The target is a DUF1493 family protein from Alteromonadales: MESTERLNLFLIECGLDKYVKNDSDLDIKLFHDLDFYGDVAESCIELLRDKYGVDTSYFIFEDYFPDEFPGNTQFQKVLVSLIPFLRKKHVDKSRYKPFTFNKIKCAIASGRLT

The starting binder is a nanobody, numbered sequentially rather than by an antibody scheme: QVQLQESGGGLVQAGSSLRLACAATGSISKFNSMGWYRQAPGKQRGMVAIITDDGYTYYADSVKGRFTISRDNAKNTVYLQMNSLKPEDTATYYCHATGWESVNGRLRLYPYWGQGTQVTVSS

The predicted pose of the binder on its target:
Amino acid sequence: MESTERLNLFLIECGLDKYVKNDSDLDIKLFHDLDFYGDVAESCIELLRDKYGVDTSYFIFEDYFPDEFPGNTQFQKVLVSLIPFLRKKHVDKSRYKPFTFNKIKCAIASGRLT
Amino acid sequence: QVQLQESGGGLVQAGSSLRLACAATGSISKFNSMGWYRQAPGKQRGMVAIITDDGYTYYADSVKGRFTISRDNAKNTVYLQMNSLKPEDTATYYCHATGWESVNGRLRLYPYWGQGTQVTVSS
């Protein structure tokens, strides 16, 4: 399977294929542009490692993505049901390195996420 | 627990049609994608067709124009209409789905697989 086909399949599995329709979309940043971070980002990195055979051993997740907001536990379920109107707290995005779809494509092609 | 149940496999002659169905049941009501993979003896499991929750479809080149995937989102059921079957289409066909599931307060992406249904196309 070509690396482009493997990228497309990965994006479909993560529900991200709708953001990548042409080559210019590969510059889109998962966190900075799409607010893709925390548990969902972590799970997609695990898929990249476990199904796509990508070596993630040198990848430092916290350099690119914030962790979930503290309410992702049992408190999150209560707060989400009570806080439909609370604004999402803005994280200082300048603190994090950009993580693009092109980085995923390159990781699949090379077998290493750096 | 999510379960995928395939149906519609069998033995047919080349040129015939078959329709596979896969019904999803269990704790998850919405999938990012559903579709079909196949595996012939001694081969790796390969994608045949995928349909997304938005209705976009993807096909392996070997089946384009002959196979059609469709989905009933209300029933979480995916169908594969297989026309103009060839002996090369002989394989075990597996239903596949992916979706997000909350486990211990964390969202995780899970792949789900059916048990497979045999399609045999004789010349």
């Amino acid at each position: 399977m070509e690396s482009t086909e493997r990228l497309n399949l990965f994006l479909i599995e993560c529900g991200l294929d709708k953001y990548v329709k042409n080559d210019s979309d590969l510059d889109i940043k998962l966190f900075h542009d799409l607010d893709f971070y925390g548990d969902v980002a972590e799970s997609c990195i695990e898929l990249l490692r476990d199904k796509y055979g990508v070596d993630t051993s040198y990848f430092i997740f916290e350099d690119y993505f914030p962790d979930e907001f503290p309410g992702n536990t049992q408190f999150q379920k209560v707060l989400v049901s009570l806080i439909p109107f609370l604004r999402k707290k803005h994280v200082d995005k300048s603190r994090y390195k950009p993580f693009t779809f092109n980085k995923i494509k390159c990781a699949i092609a090379s077998g290493r996420l750096t | 627990q999510v379960q995928l149940q395939e149906s519609g496999g069998g033995l047919v002659q080349a040129g015939s049609s078959l329709r596979l169905a896969c019904a999803a049941t269990g704790s998850i009501s919405k999938f990012n994608s559903m579709g079909w993979y196949r595996q012939a003896p001694g081969k790796q499991r390969g994608m045949v067709a995928i349909i997304t929750d938005d209705g976009y479809t993807y096909y392996a080149d070997s089946v384009k124009g002959r196979f059609t995937i469709s989905r009933d989102n209300a029933k979480n059921t995916v169908y594969l209409q297989m026309n103009s079957l060839k002996p090369e289409d002989t394989a075990t066909y597996y239903c596949h789905a992916t979706g997000w599931e909350s486990v211990n307060g964390r969202l995780r992406l899970y792949p789900y697989w059916g048990q497979g249904t045999q399609v045999t196309v004789s010349s």

The site is mostly helical, mixing acidic target residues (E13, D17, D39, E42, E46) with nonpolar ones (L9, I12, V40, L47). Every structure here is computed, and every gain, loss or tie is an estimate rather than a measurement. Each variant alters the best binder so far, called the working design. Residues belong to the binder unless labeled as the target's.

## Variant 1: positions 58 and 98

In Y58→F + T98→K, the original tyrosine touches target I12 and hydrogen-bonds to target D17, while the threonine bonds to the backbone of target E13. The pair renders the binder far weaker in prediction. No reliable complex emerges, so neither change can be singled out.

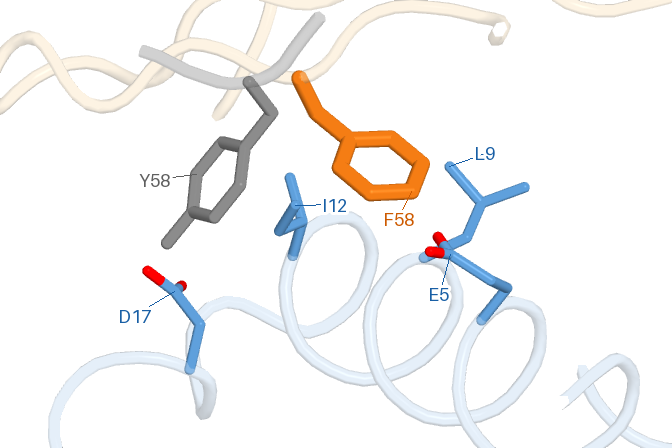
Y58→F near target E5, L9, I12 and D17, with the old side chain gray, the new one orange and target residues blue. Each close-up shows one of several predicted models, with close polar atoms joined by dashes; some don't hold up in repeat predictions, and the text doesn't count them.

## Variant 2: positions 106 and 108

R106→Y + R108→S replaces CDR3 arginines that form salt bridges, R106 with target D39 and E42, and R108 with target E46. Modeling suggests much looser binding. The binder cannot be placed with confidence, plausibly because this acidic patch needs positive partners.

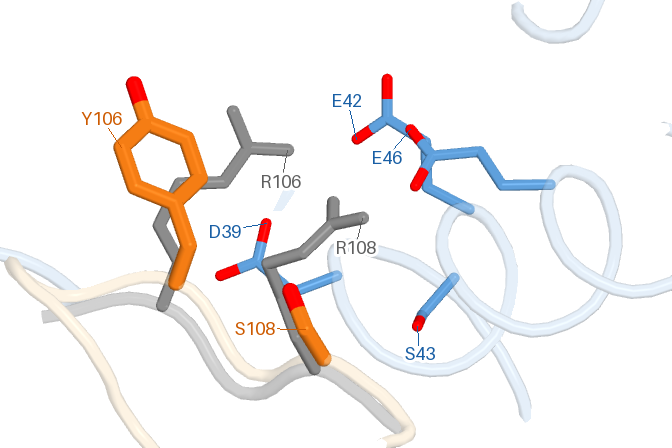
R106→Y + R108→S, laid onto the earlier pose beside target D39, E42, S43 and E46.

## Variant 3: positions 58 and 108

Y58→S + R108→L removes the ring beside target I12 and D17 and the charge paired with target E46. Following these changes, the binder is expected to hold far less tightly. Its position is uncertain, and lost packing or lost charge could be responsible.

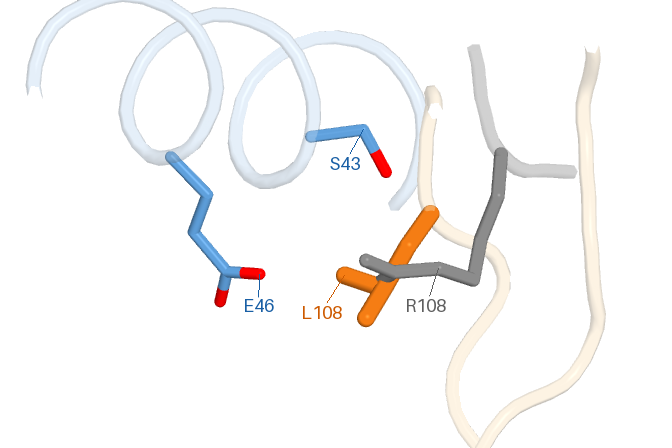
R108→L beside target S43 and E46.

## Variant 4: positions 56 and 98

Y56→N + T98→Y alters a CDR2 residue that grazes target K21 and a CDR3 residue resting on target E13. The pair seems to help predicted binding and enters the working design. N56 lies at the fringe of target D17 and K21, while Y98 covers target E13 and hydrogen-bonds to target K51. The longer reach may help, though neither change is tested alone.

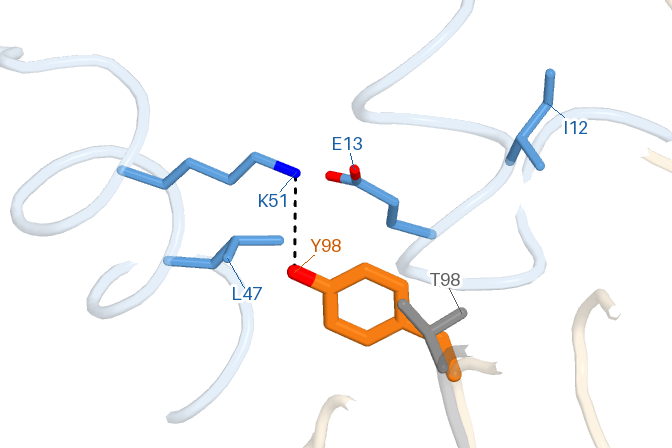
T98→Y among target I12, E13, L47 and K51.

## Variant 5: position 107

L107→F enlarges a CDR3 side chain that rests on target V40. It lowers predicted affinity, so leucine stays. F107 gains a backbone hydrogen bond to target D39 but loses the packing, suggesting that a rigid ring fits poorly here.

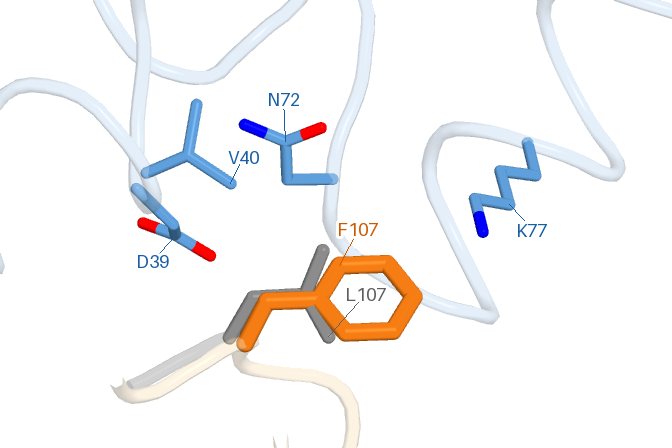
L107→F near target D39, V40, N72 and K77.

## Variant 6: positions 56 and 58

Before N56→D + Y58→F, the asparagine skims target D17 and K21, and the tyrosine contacts target I12 and D17. The modeled complex suggests little change in binding, and the pair is set aside. D56 brings a like charge near target D17, F58 keeps the packing without the hydrogen bond, and L109 gains contact with target L47. The hydroxyl of Y58 therefore looks dispensable in this setting.

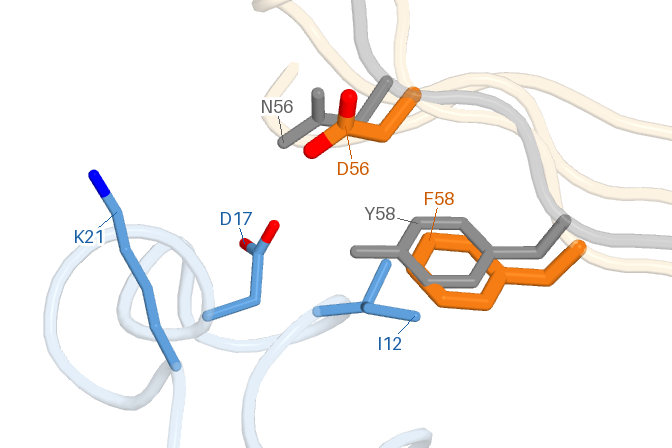
N56→D + Y58→F beside target I12, D17 and K21.

## Variant 7: positions 102 and 107

S102→N + L107→V changes a serine with no lasting target contact and the leucine on target V40. Afterward, the binder is predicted to hold about as tightly as the working design, which stands. N102 remains free, and W100 trades target S43 for target C14. V107 preserves the leucine's contact, so a smaller aliphatic group apparently suffices.

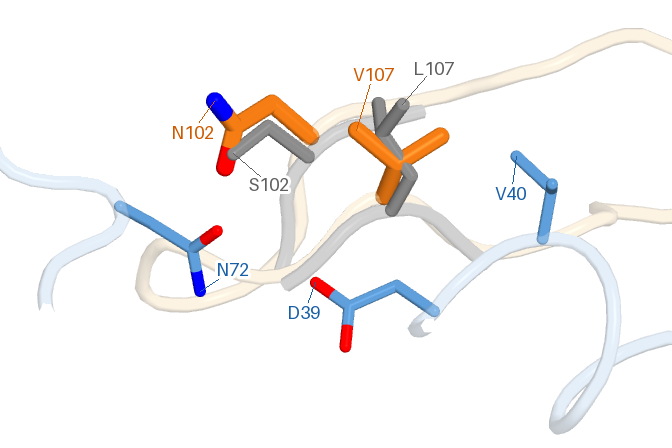
S102→N + L107→V with target D39, V40 and N72.

## Variant 8: positions 105 and 107

G105→T + L107→F replaces a glycine brushing target D39 and the leucine against target V40. The pair seems to hurt computed binding and is dropped. T105 remains marginal, while F107 again swaps packing for a backbone bond to target D39. Given variant 5, phenylalanine alone could explain the loss.

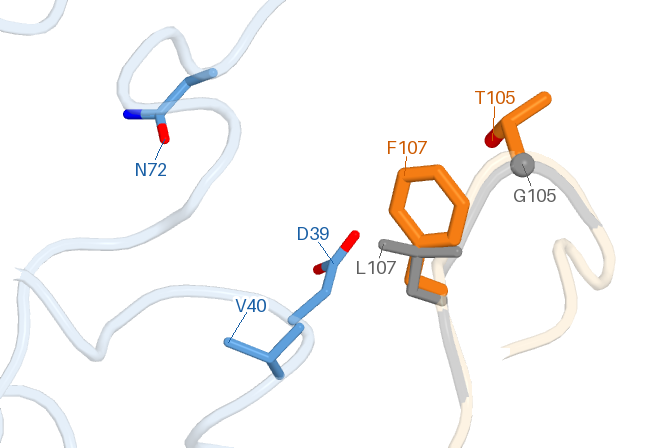
G105→T + L107→F near target D39, V40 and N72.

## Variant 9: positions 52 and 107

T52→Y + L107→H puts rings in place of a CDR2 threonine grazing target I12 and D17 and the leucine on target V40. This makes predicted binding far weaker and is discarded. No dependable arrangement is found, although crowding at either position is plausible.

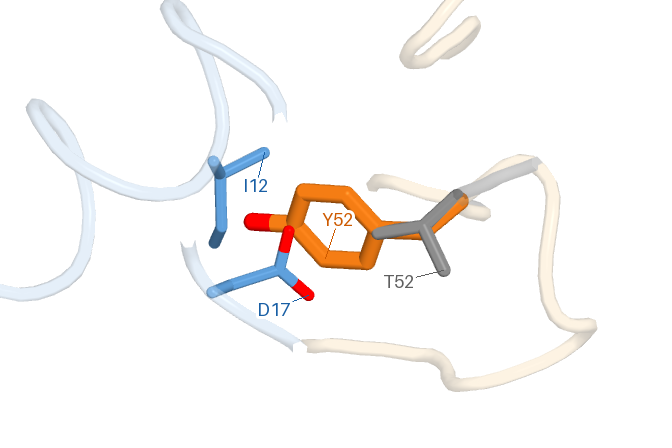
T52→Y, superimposed on the earlier pose beside target I12 and D17.

## Variant 10: positions 31 and 104

F31→Y + N104→G alters CDR1 and CDR3 residues that have no steady hold on the target. The model suggests essentially unchanged binding, and neither is kept. L109 picks up target L47, but both new residues stay unengaged, which probably explains the tie.

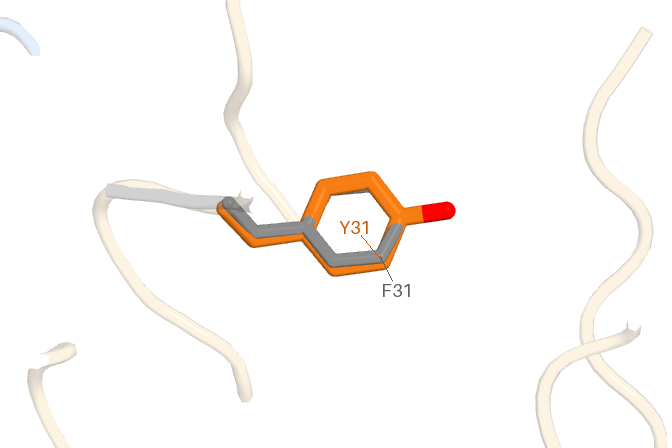
F31→Y, with no target residue near enough to draw.

## Variant 11: positions 52 and 106

T52→N + R106→P replaces the threonine near target I12 and D17 and the arginine bridging target D39 and E42. With these changes, the binder is expected to bind less tightly, so they are dropped. N52 hydrogen-bonds to target D17, and P106 still touches target D39 but cannot form salt bridges. Lost charge or a constrained loop may outweigh the new bond, though asparagine could also contribute.

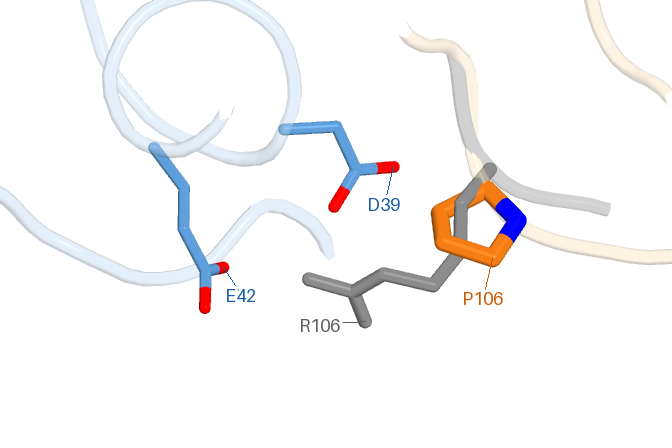
R106→P beside target D39 and E42.

## Variant 12: position 52

T52→S removes a methyl group from the residue that only skims target I12 and D17. The change appears to help predicted binding greatly and joins the working design. S52 packs against target I12 and hydrogen-bonds to target D17. Elsewhere, N32 meets target C14, I50 meets target L9, and framework Y37 bonds to target K51, although Y58 leaves target I12. The smaller side chain probably lets the surfaces settle closer together.

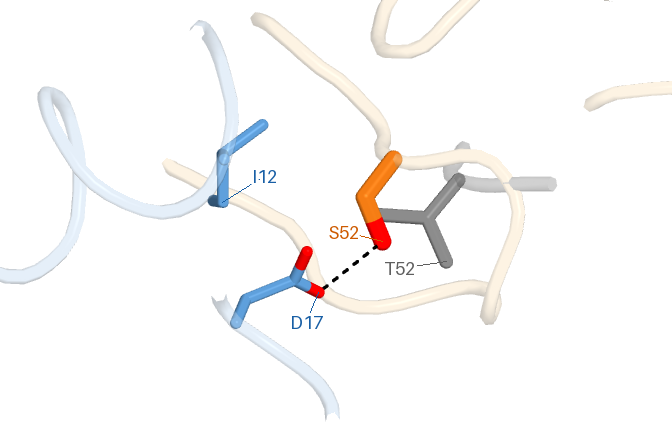
T52→S beside target I12 and D17.

## Variant 13: position 107

L107→I moves the branch point of the side chain on target V40. It leaves predicted affinity about level, and leucine is retained. I107 keeps that contact and adds a backbone bond to target D39, consistent with a position that accepts several aliphatic shapes.

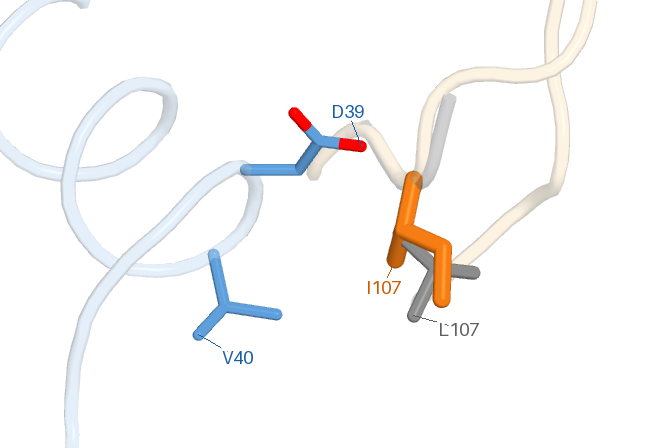
L107→I beside target D39 and V40.

## Variant 14: position 32

N32→K replaces a CDR1 amide that bonds to the backbone of target E13 and lies against target C14 and G15. The modeled complex points to looser binding, so asparagine stays. K32 merely brushes target I12 and G15. L107 gains a backbone bond to target D39, but L109 loses target L47 and D53 nears the like charge of target D17. A short, fitted amide seems to matter more here than positive charge.

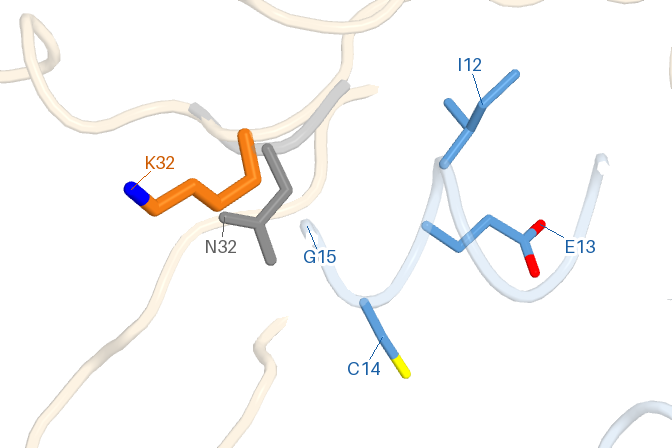
N32→K near target I12, E13, C14 and G15.

## Variant 15: position 31

F31→Y adds a hydroxyl to a ring with no stable target contact. The resulting binder is predicted to bind about as tightly as the working design, which stands. Y31 also finds no partner, presumably because it lies outside the interface.

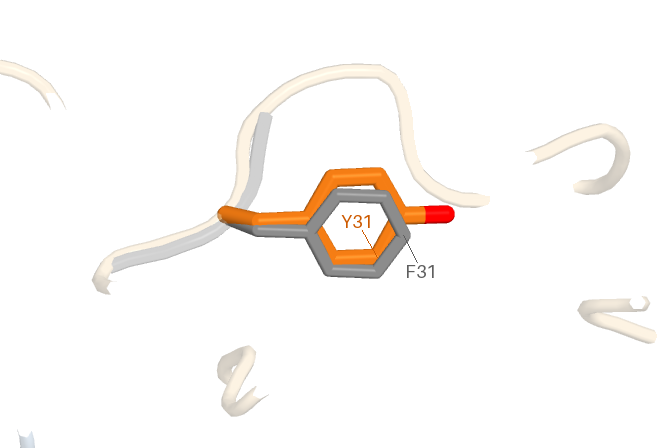
F31→Y, with no target residue within drawing range.

## Variant 16: position 54

D54→K reverses a negative CDR2 charge close to target D17. This seems not to matter for computed binding and is not kept. K54 packs against target K18, while D53 now approaches target D17, so one repulsion may simply replace another.

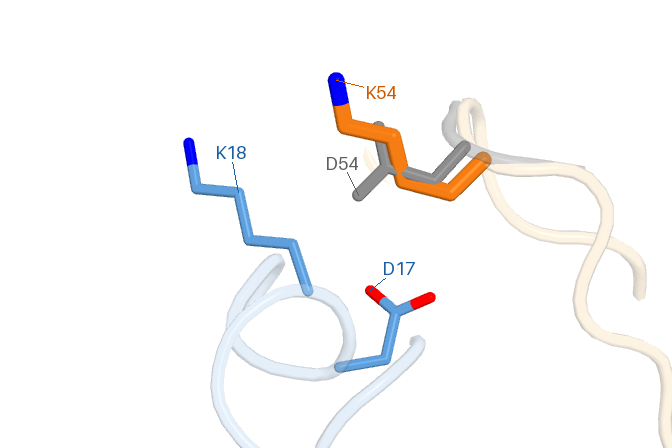
D54→K beside target D17 and K18.

## Variant 17: positions 100 and 107

W100→F + L107→I shrinks the CDR3 ring covering target V40, S43 and C44 and reshapes the leucine on target V40. The pair renders predicted binding neither stronger nor weaker and is set aside. F100 retains target V40 and C44, so the smaller ring appears sufficient. I107 makes only a backbone bond to target D39, hinting that the earlier cost of F107 reflects bulk more than lost packing.

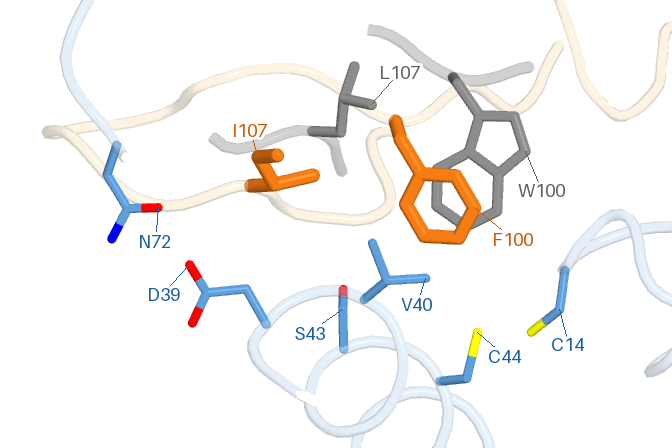
W100→F + L107→I among target C14, D39, V40, S43 and C44.

## Variant 18: positions 58 and 100

Y58→I + W100→F replaces the tyrosine now lying on target E5 and L9 and the tryptophan on target V40, S43 and C44. The model suggests tighter binding, and both changes are kept. I58 packs against target N8, L9 and I12, F100 touches target V40, and N32 adds packing on target E13. Since F100 was part of a tie in variant 17, isoleucine's fit against the helix is the likelier cause, though it is not isolated.

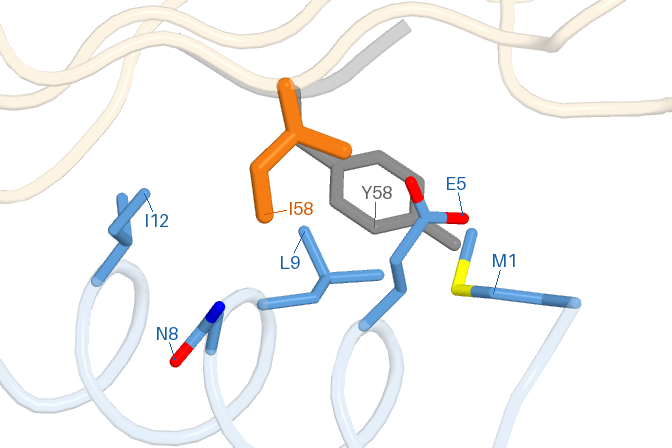
Y58→I near target M1, E5, N8, L9 and I12.

## The resulting design

The best design carries T52→S + Y56→N + Y58→I + T98→Y + W100→F. Its interface is modeled with confidence, and its predicted binding is far better than that of the starting nanobody.

Its sequence is: QVQLQESGGGLVQAGSSLRLACAATGSISKFNSMGWYRQAPGKQRGMVAIISDDGNTIYADSVKGRFTISRDNAKNTVYLQMNSLKPEDTATYYCHAYGFESVNGRLRLYPYWGQGTQVTVSS

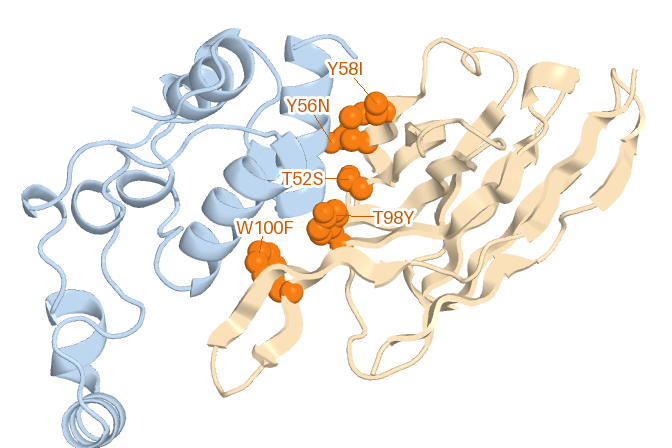
The whole final complex, with the target pale blue, the binder pale orange and side chains that differ from the start as orange spheres.

Against target L9, I12 and D17, the predictions favor a compact CDR2, with a small hydrogen-bonding serine at 52 and nonpolar packing at 58. They also favor the jointly introduced N56 and Y98, which end up bonding to target D17 and packing on target E13 and L47, respectively. Position 32 suits an amide that can reach the target backbone.

In CDR3, the models favor arginines at 106 and 108 facing target D39 and E46, with an aromatic residue at 100 and an aliphatic one at 107 near target V40. L109, never varied, lies against target C14 and L47. The predictions argue against rings at 107, lysine at 32, and combinations that enlarge 52 or remove the arginines. Although the site is acidic, they favor positive charge where it forms salt bridges, and show no gain from simply adding more.